# Designing a minibinder for 6-carboxy-5,6,7,8-tetrahydropterin synthase

Target, from Flammeovirgaceae: MKIFKSYTFEAAHFLPHMPEGHPCRRIHGHSWKMELHFDGELVMPYEWLIDFHEIDTAVDPIYKILDHNFLNEVEGLENPTSEVISIWVWNKVKAKLPALYKVVIFETPEAGSEYLGE

Starting binder: RDYSVDTFRARVRGNDVRMMLIWVRGEPALQVTVRAADGRSLHDSAPDSFFGDPEDDAEADALMERWAARPDRDPEALFRRLLPLAERLVRRLQ

Predicted complex (target, then binder):
């Protein structure tokens, strides 16, 4: 069985390794979306994979770090590409929710990164 | 803290307008997006172009510079001043 939850957050960033004059070198922001995808067996007697509230509880601390924040000041996000953010989210959540198999970070609705662990 | 991120949202002629005001160590930045009712992106500002019009962008720069110099840096006061520029943008997109 596969389930997912998504969260949107507003955050500013810049990419420090871009050349001077590159648009991404300047501080700017996005309405980001993160998706957490889980794979596992139904758990009796509830017949769910995970309670969605349990997912929300595990995500809440990282959501509060990301939302309405300047990502470059967050430990581990000093170079905050969607790829780096996806890995960072995985590393914060995977131990709490072992059924996690994929993190998707959308920088815009049209573009993003998928991280499957490893 | 020496940075802040604030957002403003409004519906303008049926479109979703979002403005994100960013301040980092004295430097303001602005991001503006407009989405149609169906979610289609109509505008997404570049870091150096907010409203897609040189005169409106120059006005926005001046407003942000004055805002960043104020001790209180009230984001709502700035958004009220920027909203007419966002409304002009939406009219140009129609």
């Amino acid at each position: 069985m596969k389930i997912f939850k998504s969260y949107t957050f507003e955050a500013a960033h810049f990419l420090p390794h871009m050349p001077e004059g590159h648009p991404c070198r300047r501080i700017h922001g996005h309405s980001w979306k993160m998706e957490l995808h889980f794979d596992g067996e139904l758990v009796m007697p509830y017949e769910w994979l995970i309670d969605f509230h349990e997912i929300d509880t595990a995500v809440d601390p990282i959501y509060k770090i990301l939302d309405h924040n300047f990502l470059n000041e967050v430990e581990g996000l000093e170079n905050p590409t969607s790829e780096v953010i996806s890995i960072w989210v995985w590393n914060k959540v995977k131990a709490k929710l072992p059924a996690l198999y994929k993190v998707v970070i959308f920088e815009t609705p049209e573009a993003g990164s998928e991280y499957l662990g490893e | 803290r020496d940075y802040s991120v604030d957002t403003f949202r409004a519906r303008v002629r049926g479109n979703d307008v979002r403005m994100m005001l960013i301040w980092v160590r004295g430097e303001p930045a602005l991001q503006v997006t407009v989405r149609a009712a169906d979610g289609r992106s109509l505008h997404d500002s570049a870091p150096d172009s907010f409203f897609g019009d040189p005169e409106d962008d120059a006005e926005a720069d001046a407003l942000m510079e004055r805002w960043a110099a104020r001790p209180d840096r009230d984001p709502e006061a700035l958004f009220r001043r920027l909203l007419p520029l966002a409304e002009r943008l939406v009219r140009r997109l129609q």

All structures and outcomes here come from computer prediction, with nothing measured in a lab.

## The binder's strands and a neighboring loop

What does D48E do to a binder loop residue that only grazes target R26?

Prediction: The mutation is neutral, and the starting design remains the incumbent. E48 finds no lasting partner, suggesting that the original contact matters little.

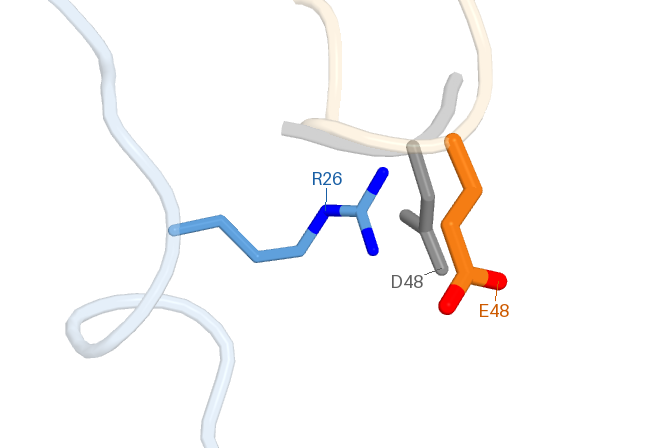
Binder D48E near target R26, with the old side chain gray, the new one orange and target residues blue. Dashes in these pictures mark polar contacts in a single prediction; the text follows the consensus of the predictions, so the two can differ.

How do V5F, F8P and E65A fare? Binder V5, on the first strand, rests against target H68 and N69; the other two have no stable target contact.

Prediction: Modelled binding is weaker. F5 trades N69 for target E10, A11 and A12, and binder R9 loses its salt bridge to E10. The ring may crowd the site, or proline may distort the strand.

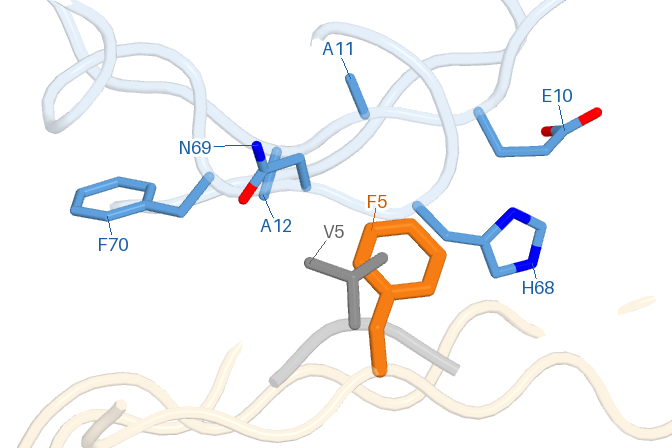
Binder V5F with target E10, A11, A12, H68, N69 and F70.

What about V5Q with I22V and V24I? On the binder's second strand, I22 meets target A12 and H28, while V24 meets target I27 and F70.

Prediction: The mutant scores far below the incumbent. No reliable binding arrangement emerges, so contacts cannot explain the loss, though altering three hydrophobic interface residues may spoil the fit.

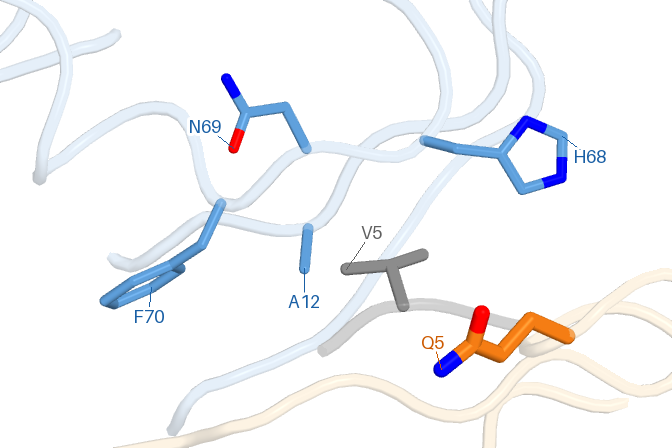
Binder V5Q, overlaid on the incumbent's pose, with target A12, H68, N69 and F70.

Binder Q31, on the third strand, lies against target G29. What does Q31T do?

Prediction: It is expected to enhance affinity, and is carried forward. T31 keeps the contact and adds a hydrogen bond to G29's backbone. Glycine leaves its backbone accessible, which probably suits a short polar side chain.

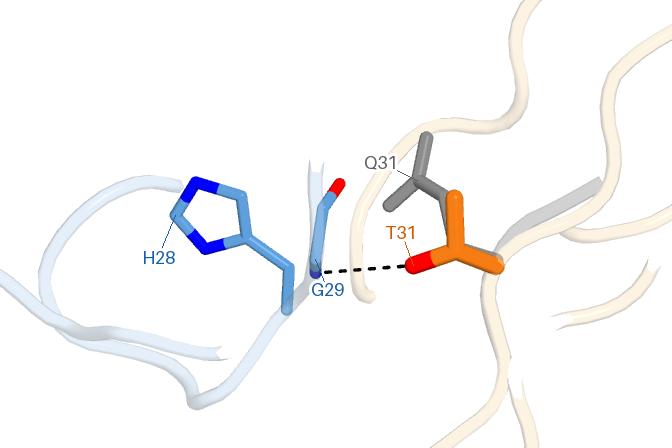
Binder Q31T with target H28 and G29.

What follows from M20Y and V24M, where binder M20 covers target E10, A11 and G29, and V24 sits against target I27 and F70?

Prediction: Computed affinity falls sharply. Y20 hydrogen-bonds to target S31 and M24 keeps both partners, but binder R18 loses its salt bridge to target E10. Either larger side chain could be straining the fit.

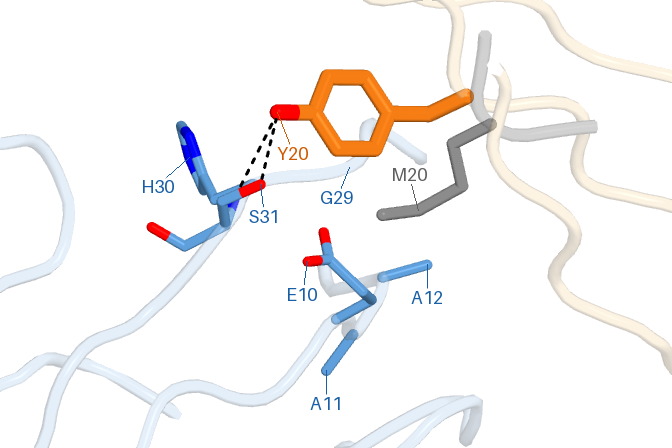
Binder M20Y with target E10, A11, A12, G29, H30 and S31.

## Around target E73 and H68

Binder Y3 hydrogen-bonds to target N69 and leans on F70 and E73. What happens with Y3S?

Prediction: Expected affinity holds steady, and the incumbent stays. S3 hydrogen-bonds to E73 instead, so the aromatic ring appears dispensable.

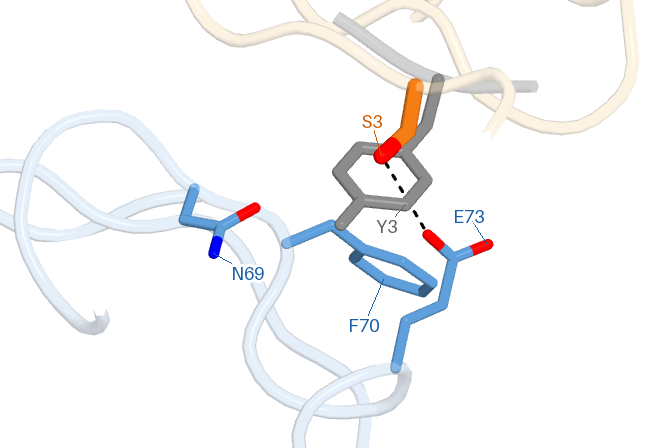
Binder Y3S with target N69, F70 and E73.

How do R1V, R25A and E27D compare? Binder R25 forms a salt bridge with target E73, while binder R1 and E27 only brush target N69 and I27, respectively.

Prediction: The combination is neutral and is not kept. V1 touches E73, while A25 and D27 have no steady partners. The salt bridge may add little, or be offset by one gained between binder R35 and target E110.

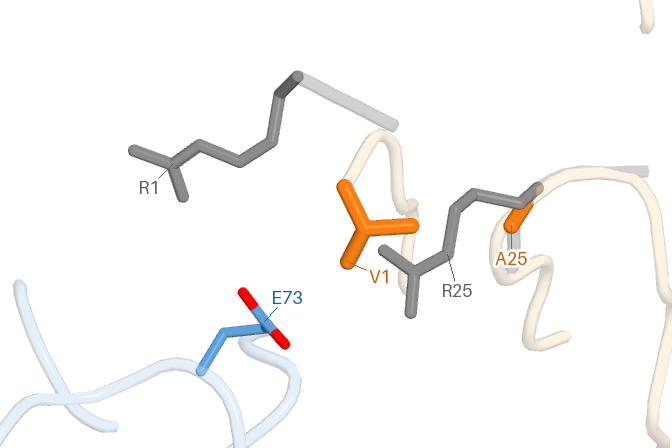
Binder R1V and R25A near target E73, with the old binder overlaid on the new pose.

What comes of V5L and R18Q, given that binder V5 touches target H68 and N69, and R18 pairs with target E10?

Prediction: Modelled affinity falls. L5 leaves N69 for target E10 and A11, and binder T7 loses its hold on H68. Q18 exchanges the salt bridge for a hydrogen bond to target S31. Either crowding or the lost charge could be responsible.

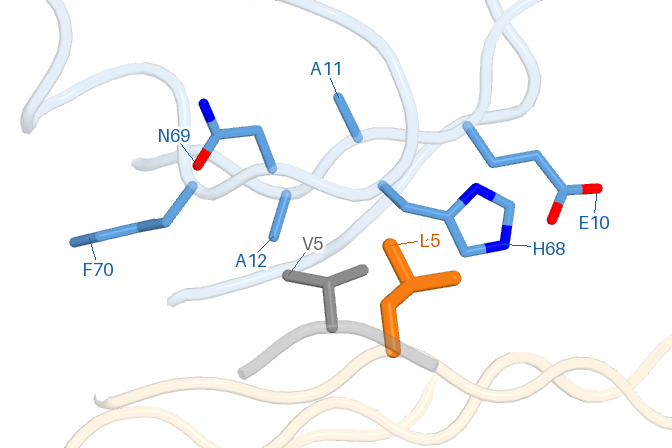
Binder V5L with target E10, A11, A12, H68, N69 and F70.

What do T7L, V24E and T31I do? Binder T7 and T31 hydrogen-bond to target H68 and G29, respectively, and V24 contacts target I27 and F70.

Prediction: The set is strongly deleterious, yielding no trustworthy pose. It removes two hydroxyls and brings a charge to a hydrophobic patch, any of which might be costly.

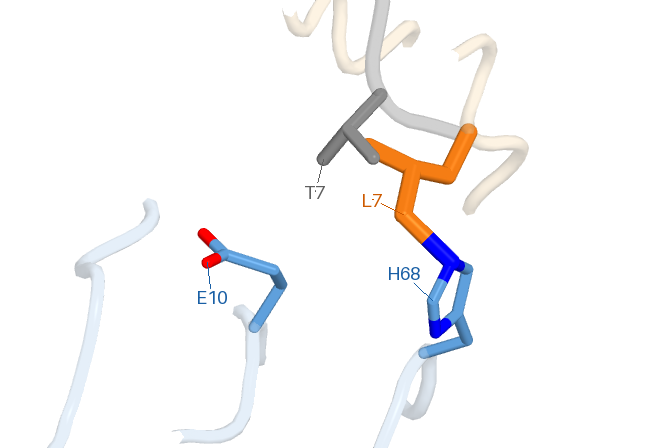
Binder T7L with target E10 and H68.

## The central strand and its neighbors

What if Y3S accompanies I22F? Binder Y3 lies along target N69, F70 and E73, and I22 against target A12 and H28.

Prediction: Computed binding is much weaker. The binder shifts, F22 contacts target E10, A11, A12 and G29, and binder T7 loses its hydrogen bond to target H68. Since Y3S alone is neutral, the bulky phenylalanine is the likely cause.

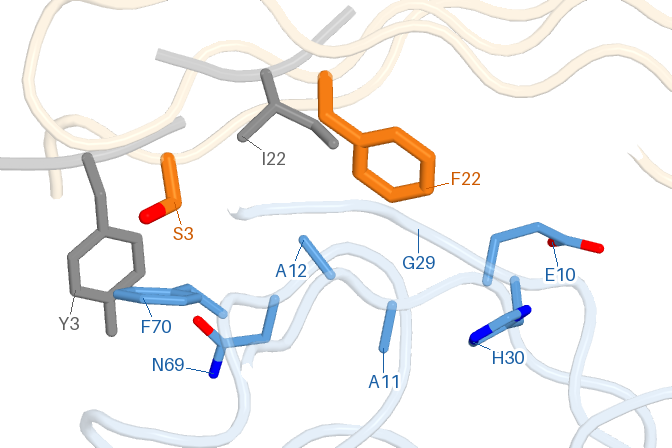
Binder I22F and Y3S with target E10, A11, A12, G29, H30, N69 and F70.

How do V24L, T31Q and D48W fare, replacing binder residues that touch target I27 and F70, G29, and R26, respectively?

Prediction: This mutant scores below the incumbent. L24 and W48 keep their partners, but Q31 loses the backbone hydrogen bond. Reversing the earlier Q31T gain probably contributes.

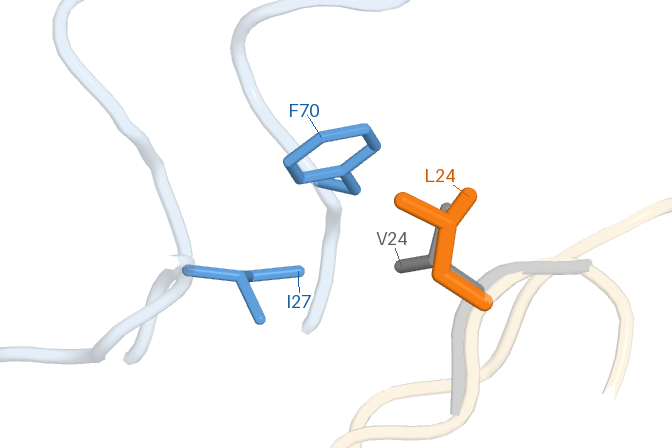
Binder V24L with target I27 and F70.

What about Y3L, R25H and T31N? Binder Y3 and R25 both reach target E73, and T31 hydrogen-bonds to target G29.

Prediction: Expected affinity is about unchanged, so the incumbent stands. L3 touches target F70 and E73, H25 hydrogen-bonds to E73, and N31 meets G29 without a hydrogen bond. That bond thus seems replaceable, perhaps helped by a new salt bridge from binder D48 to target R26.

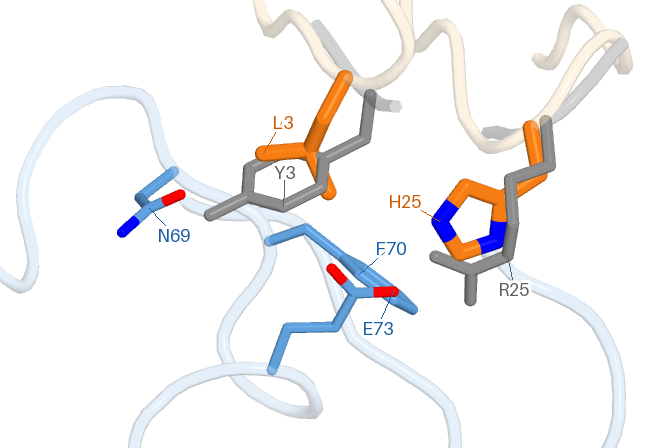
Binder Y3L and R25H with target N69, F70 and E73.

What is the effect of T7S and M20I? Binder T7 touches target E10 and hydrogen-bonds to H68, while M20 spans target E10, A11 and G29.

Prediction: Modelled affinity rises, and both mutations join the incumbent. S7 preserves the hydrogen bond, and I20 settles against target G29 and H30. Compact side chains may fit better here, and isoleucine favors strands, but neither mutation is tested alone.

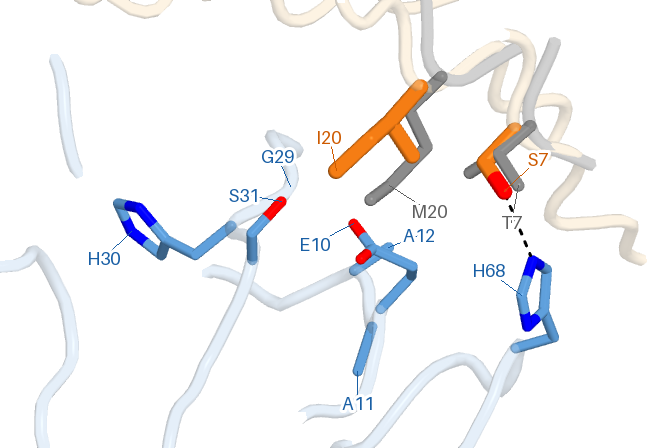
Binder M20I and T7S with target E10, A11, A12, G29, H30, S31 and H68.

## The flanks of the sheet

How does V5L fare alongside R18A and A29V? Binder V5 contacts target H68 and N69, R18 pairs with target E10, and binder A29 meets target I27.

Prediction: The trio is expected to reduce affinity greatly. L5 again moves toward target E10 and A11, A18 loses the salt bridge, and V29 only skims I27. Binder R9 picks up a bridge to E10, so poor fit may matter more than charge.

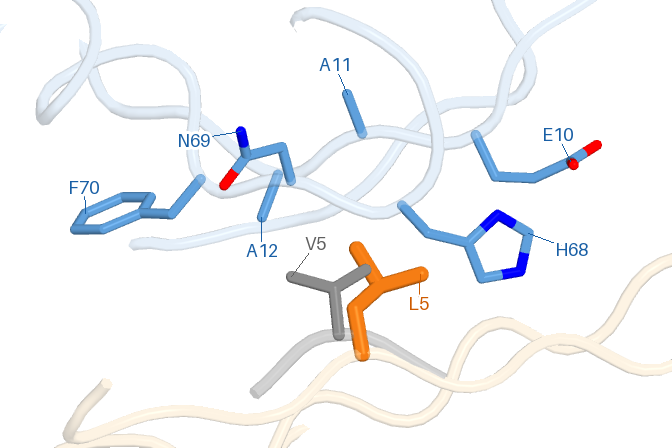
Binder V5L with target E10, A11, A12, H68, N69 and F70.

What does V24L do alone, where the binder's valine nestles against target I27 and F70?

Prediction: It is deleterious. L24 keeps both partners, but binder A29 loses target I27 and binder P47 loses target H28. Valine's compact, branched shape probably lets its neighbors sit closer.

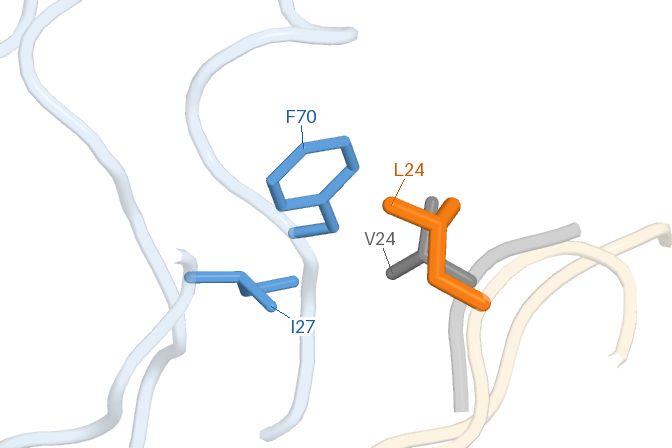
Binder V24L with target I27 and F70.

What results from D6Y, P47K and R70S? Binder D6 grazes target H68, binder R70 has no stable partner, and loop residue P47 touches target P23 and H28, with a backbone hydrogen bond to R26.

Prediction: Computed binding is stronger, and all three are kept. Y6 still only grazes H68, while K47 and S70 make no lasting contact, so direct contacts do not explain the gain. It may be indirect: binder R35 gains a salt bridge to target E110, and binder D44 no longer sits near that like charge.

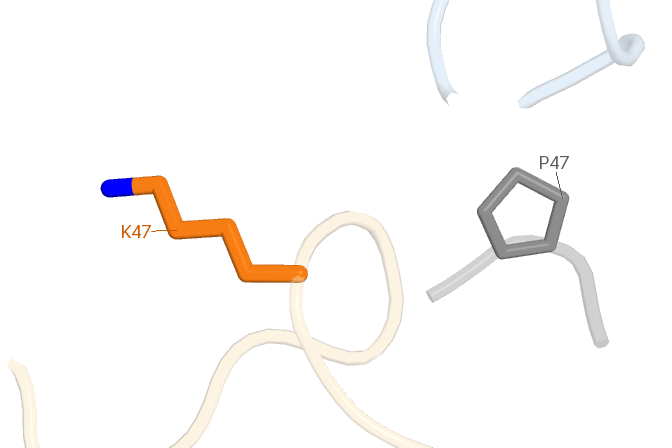
Binder P47K, with the old binder overlaid on the new pose.

## What this target wants

The best design carries D6Y, T7S, M20I, Q31T, P47K and R70S, and scores far above the start, with a confidently predicted interface.

Final binder: RDYSVYSFRARVRGNDVRMILIWVRGEPALTVTVRAADGRSLHDSAKDSFFGDPEDDAEADALMERWAASPDRDPEALFRRLLPLAERLVRRLQ

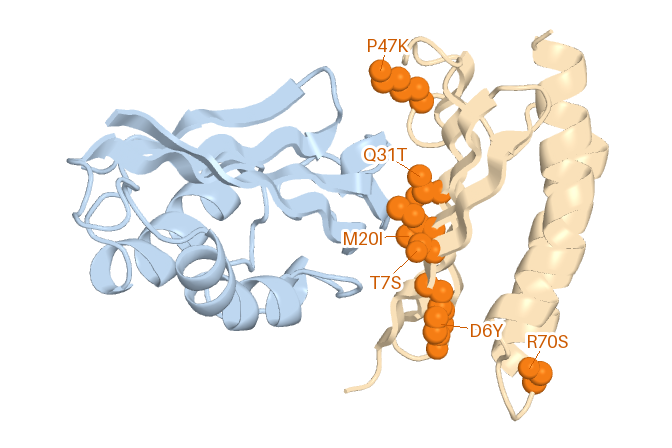
The final complex, with the target pale blue, the binder pale orange and changed side chains as orange spheres.

The predictions favor compact hydrophobic residues on the binder's strands: V5 against target H68 and N69, I20 against G29 and H30, I22 against A12, I27 and H28, and V24 against I27 and F70. Short hydroxyl side chains suit binder positions 7 and 31, reaching target H68 and the G29 backbone. Binder R18, beside target S31, and R35, paired with target E110, look worth retaining, though neither is tested alone. Binder positions 3 and 25, near target E73, tolerate variety.

The predictions disfavor aromatic rings at binder positions 5, 20 and 22, and replacement of V5 or V24 generally. Most of that evidence comes from combined mutations, but V24L shows that even one extra carbon can lower predicted affinity.